Client: How does a nanobody grip helices where greasy side chains lie among charged ones? My target is a bacterial GatB/YqeY domain-containing protein.

Target: MTQTVKDIFYERRRTMSLKERILADIKEAMKRKDQDTVDVLRFTHSEIRRGEIDSRQDYTDDDIIKVLKKGIKSREESMLMYEKGERPDLVEKDRRDIAILQKYLPQQLSIAEIESIVAKIIAEKGLSEPKHMGVIMGIVMKEYGSQVDGKTVQEVARIQLSK

Starting nanobody: QVQLVESGGGLVQAGGSLRLSCAASGRTFLILSNGWFRQAPGKEREFVAAIGYILGNTYYADSVKGRFTISRDNAKNTVYLQMNSLKPEDTAVYYCAASVSVYPPQRPEDAYYWGQGTQVTVSS

Backbone model:
Amino acid sequence: MTQTVKDIFYERRRTMSLKERILADIKEAMKRKDQDTVDVLRFTHSEIRRGEIDSRQDYTDDDIIKVLKKGIKSREESMLMYEKGERPDLVEKDRRDIAILQKYLPQQLSIAEIESIVAKIIAEKGLSEPKHMGVIMGIVMKEYGSQVDGKTVQEVARIQLSK
Amino acid sequence: QVQLVESGGGLVQAGGSLRLSCAASGRTFLILSNGWFRQAPGKEREFVAAIGYILGNTYYADSVKGRFTISRDNAKNTVYLQMNSLKPEDTAVYYCAASVSVYPPQRPEDAYYWGQGTQVTVSS
Repeated sequence: MTQTVKDIFYERRRTMSLKERILADIKEAMKRKDQDTVDVLRFTHSEIRRGEIDSRQDYTDDDIIKVLKKGIKSREESMLMYEKGERPDLVEKDRRDIAILQKYLPQQLSIAEIESIVAKIIAEKGLSEPKHMGVIMGIVMKEYGSQVDGKTVQEVARIQLSK
Repeated sequence: QVQLVESGGGLVQAGGSLRLSCAASGRTFLILSNGWFRQAPGKEREFVAAIGYILGNTYYADSVKGRFTISRDNAKNTVYLQMNSLKPEDTAVYYCAASVSVYPPQRPEDAYYWGQGTQVTVSS
């Protein structure tokens, strides 16, 4: 692939929605006969479509990230069960699926970054009392929800609100 | 079961370097991320660095950023902590951690497995 063609391909992928990237990657995986990628991405796309039908709305990238995170978490839990059941083949399958899915997630924020964000919200909006926990959580999850774990944000906020 | 064994600790002069290793054995394919934590006498165990096995994404405590580097060798099931420009405040027992989550462990409660620890002492 020439440099100019590579530049065009890279730019198109960067402007595609996450749903469009997943669909394109299914097609590319079929062409290279990567059945493991086809299977996990088809399943993921089916989960997205089911959620869109149930909600009667097109999923945004943030909605799709939630589907991806749920799919990863489910497989992390099943890996532990398959290990107890002495099924290393199923553990390895889950591990491969997780590796494929994780590539679609945005970079997750560090705890230090979450601490900085929460402190800034508290200072700028005057939300320094424990009763403000719900408001702080609402602000953080609205802006950073795709990049954070909600339980982590809550613990960070709880500590900062207790001084 | 997974066992984590740290090595490479010791006594070093301020400004010096050490490289810690953490070898994992047992059912290591459950491990999806690793971390290093440390505990100085009279203090709580604190986060130092973490790395994801699949993406190689890394996280560092502010106190060590730029001085410490976490890395991994997946073929050897070993994670490393290169510690440069060491300071007396880096003196602690260093613990290797492993998690069954793709999200590298940045809090002690995120770790599923722990090593026994290795002492690092930085003299002034």

Consultant: It must cover nonpolar surface while leaving buried charges with partners. All structures and outcomes here are computed, so real binding may differ. Numbering is sequential along each chain, not by an antibody scheme. Each step mutates the baseline, the best design so far.

Client: Binder L30 rests on target M79 and E83, binder L55 on target Q102, and binder S101 grazes target E76. True or false: L30M/L55F/S101G would boost affinity.

Consultant: False; predicted affinity falls sharply. No reliable pose emerges. Glycine may loosen CDR3, or phenylalanine may crowd its site, but the mutations cannot be separated.

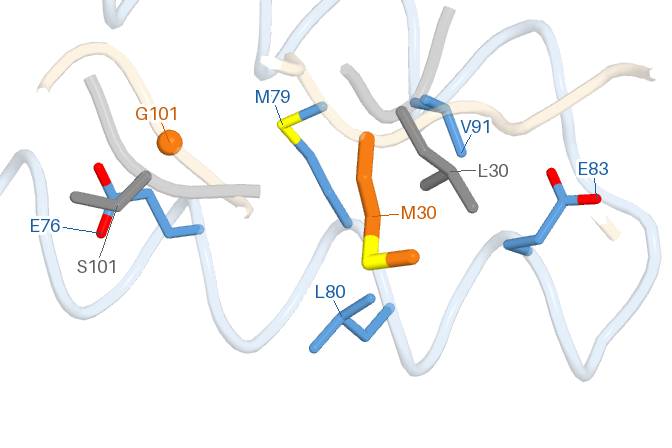
L30M and S101G overlaid on the earlier pose near target E76, M79 and E83, with old side chains gray, new ones orange and target residues blue. Only one of the repeated predictions is pictured each time, with dashes for its possible hydrogen bonds; the description keeps to bonds found in a majority of the models.

Client: Binder Y53 has no steady target contact. Does Y53Q make a better or worse binder?

Consultant: A much worse one, by prediction. Glutamine only brushes target R95, and despite some new contacts elsewhere, binder R27 loses its salt bridge to target E83. The ring may support the neighboring loops.

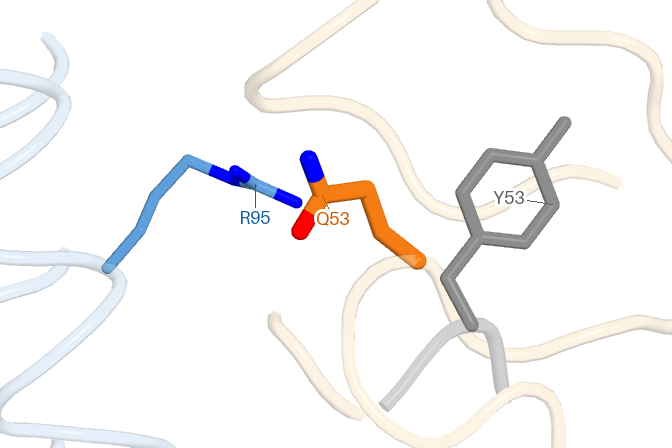
Y53Q beside target R95.

Client: Binder L55 meets target Q102, and binder Y112 skims target L80. Binder V102 packs against target I72 and Q102, its backbone hydrogen-bonding to E76. How would L55I/V102I/Y112R change the interaction?

Consultant: It is expected to strengthen it, and this becomes the baseline. The contacts stay the same, so they don't explain the gain. Isoleucine may fill the space by target I72 better, but no mutation earns individual credit.

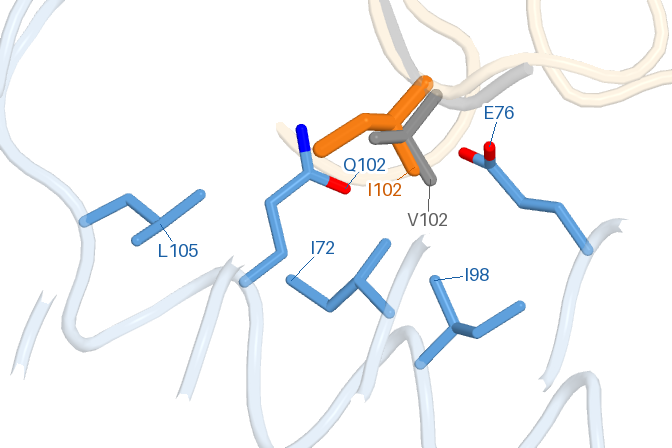
V102I among target I72, E76, I98, Q102 and L105.

Client: Binder F29 lies against target E83 and V91, with a backbone hydrogen bond to R95. Does F29S give the target a stronger partner?

Consultant: Yes, a stronger predicted partner, and the new baseline. Serine gives up the packing, keeps the backbone bond and hydrogen-bonds to target E92. A polar side chain probably suits these charged surroundings better.

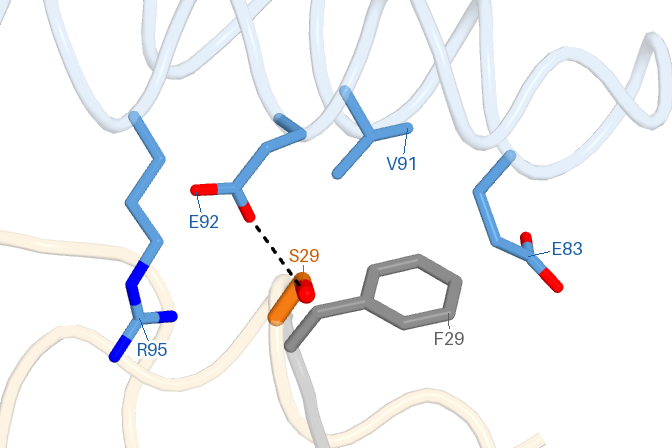
F29S near target E83, V91, E92 and R95.

Client: Binder S29 bonds to target E92 and R95, binder L30 covers target M79 and E83, and binder I102 sits against target I72 and Q102. Any benefit from S29L/L30S/I102T?

Consultant: None; it is a large predicted liability. The pose shifts, and binder L29 finds no steady partner. Binder S30 bonds to target R95 through its backbone, while binder T102 engages target E76 and leaves I72. Losing nonpolar packing in two loops plausibly contributes.

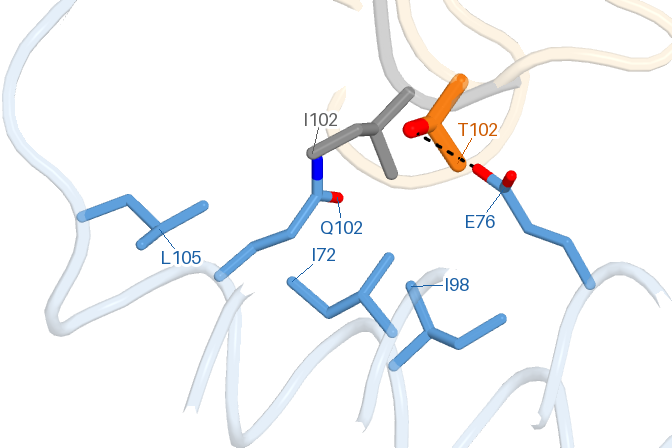
I102T near target I72, E76 and Q102.

Client: Binder L30 still contacts target M79 and E83. True or false: L30I would raise affinity.

Consultant: False; modelled affinity stays about level, so the baseline stands. Isoleucine covers the same residues, suggesting either branched shape fits.

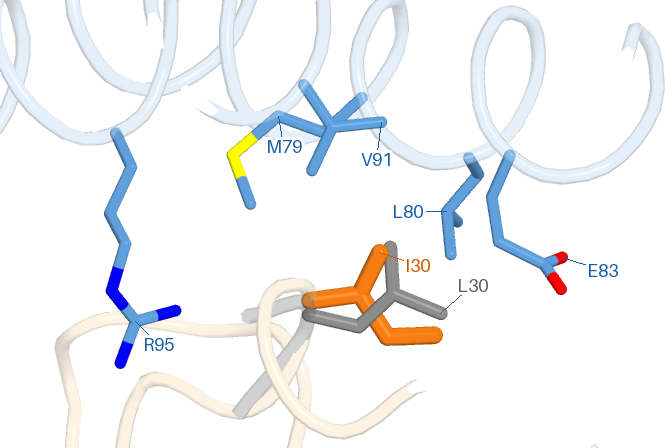
L30I beside target M79 and E83.

Client: Binder S29 bonds to target E92 and R95, binder S101 grazes target E76, and binder R107 leans on target I111 and E155. Is S29R/S101Q/R107L better or worse?

Consultant: Neither; it is predicted to be comparable and isn't kept. Binder R29 swaps the bond to target E92 for a salt bridge to E83 and packing on P88 and V91. Binder Q101 rests on target E76, and binder L107 adds target T152. The gains may merely offset the losses.

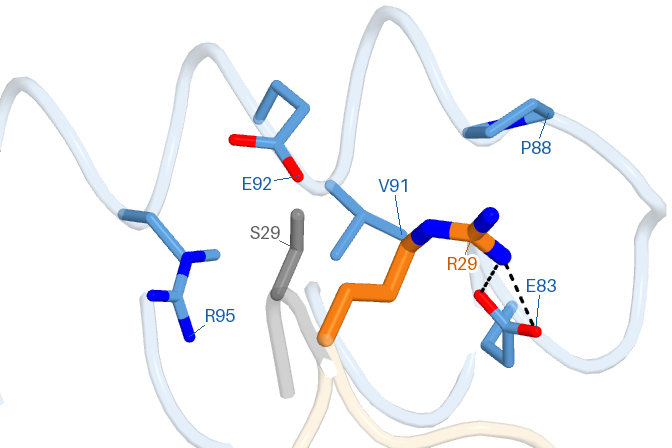
S29R near target E83, P88, V91, E92 and R95.

Client: Binder I102 packs against target I72 and Q102, and binder D110 just reaches target I111. What would I102L/D110S do to the interaction?

Consultant: It is expected to weaken it, so the baseline stays. Leucine keeps the same partners, serine has no steady contact, and binder R112 comes off target L80. Leucine's different branching may fit less well, though the contacts don't show it.

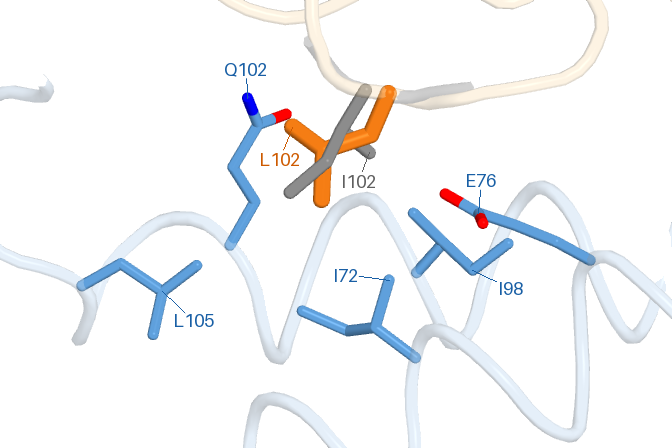
I102L among target I72, E76 and Q102.

Client: Binder S101 skims target E76, and binder I102 bonds to that glutamate through its backbone. Does S101D/I102L make a stronger partner?

Consultant: No, a far weaker one by prediction, with no dependable pose. Both leucine variants fare poorly, but this one fares worse, suggesting that target E76 repels the aspartate.

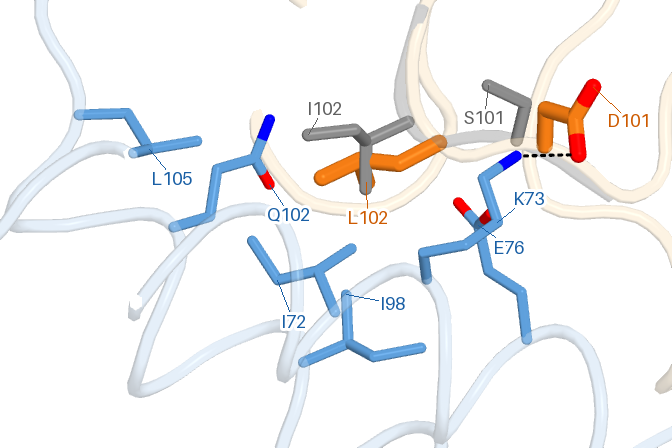
S101D and I102L near target I72, K73 and E76.

Client: Binder Y103 lies on target Q108 and D149, and binder R112 on target L80. Any gain from Y103T/R112K?

Consultant: No predicted benefit or harm, and it isn't carried forward. Neither new residue holds a steady contact, so the old contacts seem dispensable in this baseline.

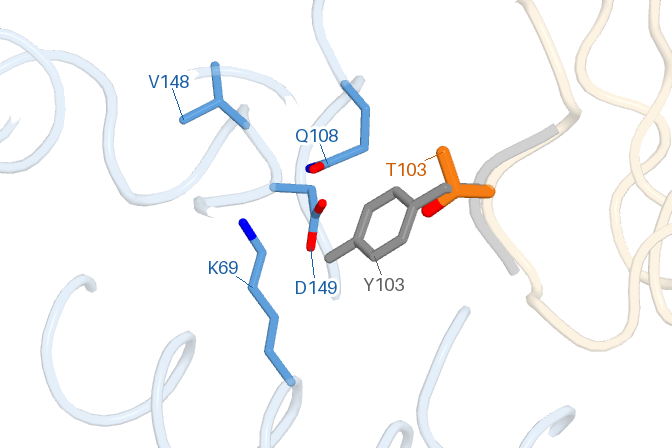
Y103T near target K69, Q108 and D149.

Client: Binder I102 meets target I72 and Q102, binder Y103 meets target Q108 and D149, and binder R107 meets target I111 and E155. True or false: I102W/Y103N/R107F would boost affinity.

Consultant: False; computed affinity drops, and the baseline holds. Tryptophan extends to target L105 and Q108, and phenylalanine to T152 and V156, while asparagine only brushes D149. Broader contact need not mean better fit: the double ring may be too bulky, though the other mutations could be responsible.

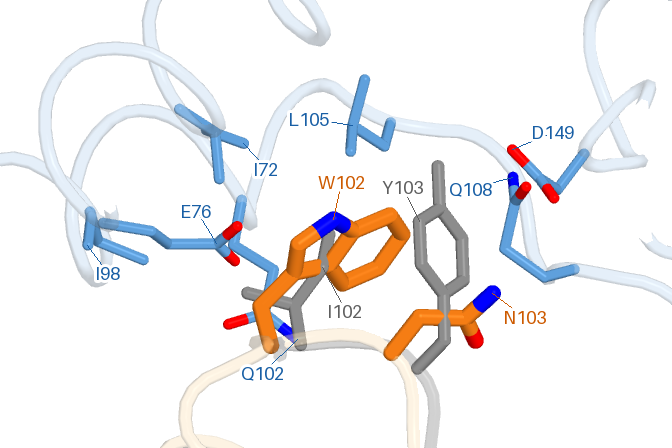
I102W and Y103N near target I72, L105, Q108 and D149.

Client: Binder R27 rests against target E83. Is R27K a better or worse binder?

Consultant: Neither; predicted binding is similar, so arginine stays. Lysine forms a salt bridge with target E83, suggesting either positive side chain serves.

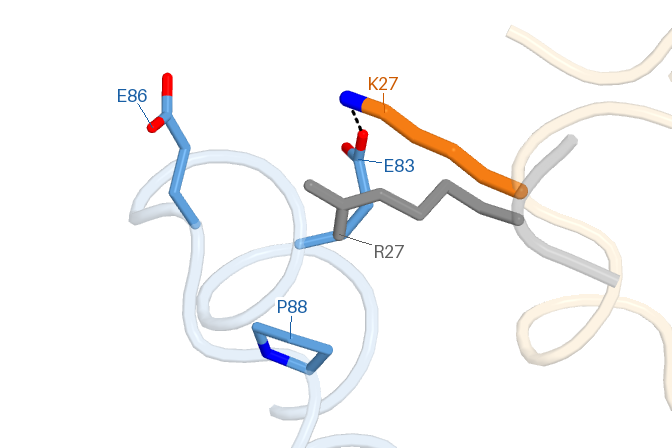
R27K near target E83, E86 and P88.

Client: Binder Q106 packs against target S110 and I111 and hydrogen-bonds to the I111 backbone. How would Q106Y change things?

Consultant: It would weaken predicted binding and is dropped. Tyrosine touches target I111 and T152 but loses the hydrogen bond, and binder Y59 loses its bond to the target Q108 backbone. Glutamine's amide probably matches this exposed backbone better than a ring does.

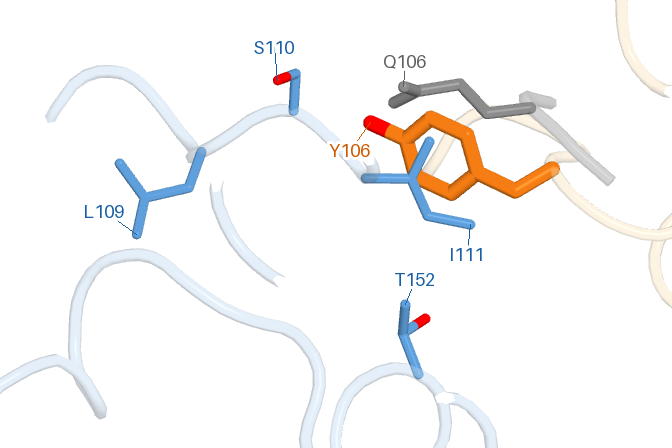
Q106Y near target S110, I111 and T152.

Client: Binder D110 only grazes target I111. Does D110A give a stronger partner?

Consultant: No, an equivalent one by prediction, leaving the baseline unchanged. Alanine makes no steady contact. The aspartate seems unimportant, which points toward leucine as the problem in I102L/D110S.

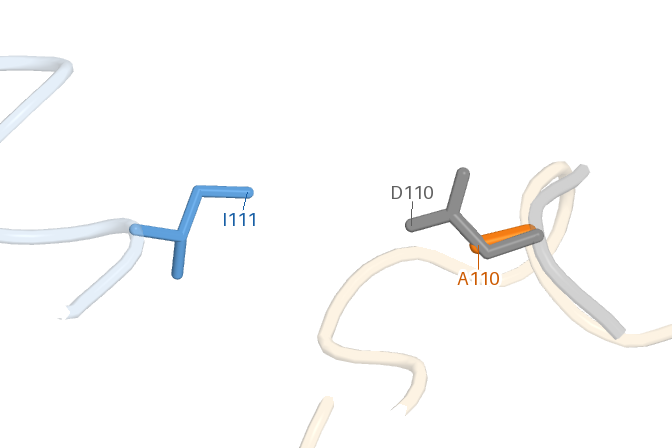
D110A near target I111.

Client: Binder I54 covers target I98 and A99, and binder I102 contacts target I72, Q102 and E76. Any benefit from I54N/I102Y?

Consultant: Yes, a predicted benefit, making this the baseline. Asparagine keeps target A99 and hydrogen-bonds to Q102. Tyrosine retains isoleucine's contacts and adds target L105, while binder Y103 gains hydrogen bonds to the target backbone at L109 and I111. CDR3 may sit more snugly, though neither mutation is tested alone.

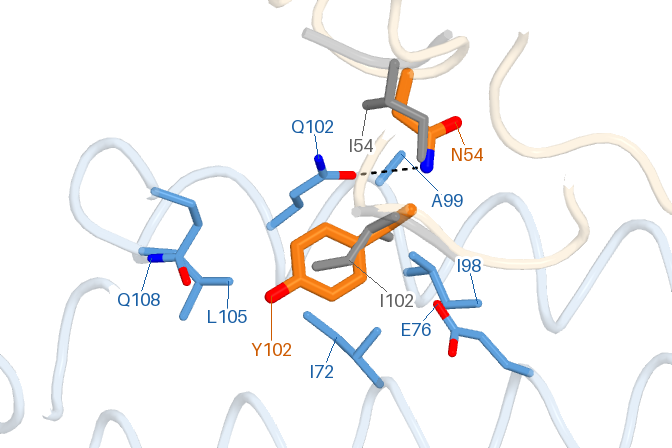
I54N and I102Y among target I72, I98, A99, Q102 and L105.

Client: Which design is best overall?

Consultant: That one, carrying F29S/I54N/L55I/V102Y/Y112R. It is predicted to bind far better than the start, with a confidently modelled interface.

Final nanobody: QVQLVESGGGLVQAGGSLRLSCAASGRTSLILSNGWFRQAPGKEREFVAAIGYNIGNTYYADSVKGRFTISRDNAKNTVYLQMNSLKPEDTAVYYCAASVSYYPPQRPEDARYWGQGTQVTVSS

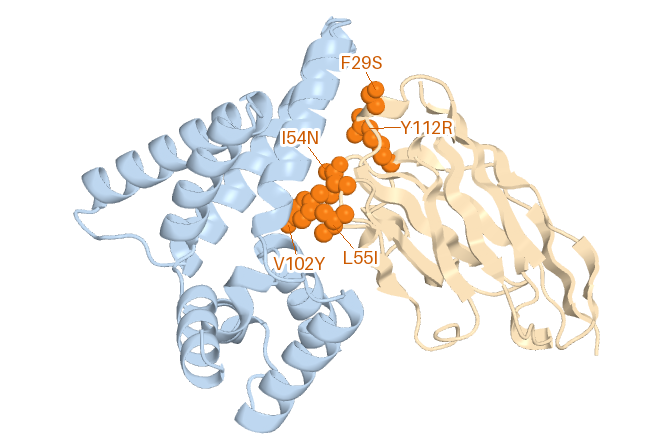
The final complex, with the target pale blue, the binder pale orange and side chains that differ from the start as orange spheres.

Client: So what does this target want?

Consultant: The predictions favor nonpolar packing framed by hydrogen bonds. Binder position 102 covers target I72 while its backbone holds E76; tyrosine or isoleucine appears there in improved designs. Leucine or isoleucine at binder 30 covers target M79, and arginine or lysine at binder 27 complements target E83.

They also favor binder Q106 against the target backbone, Y53 beside target R95, and, together with Y102, N54 beside target Q102. Serine beats phenylalanine at binder 29, although its bond to target E92 isn't evident in the final model.

They disfavor Y53Q and Q106Y outright. With less certainty, since these come in combinations, they argue against aspartate or glycine at binder 101, and threonine, leucine or tryptophan at binder 102.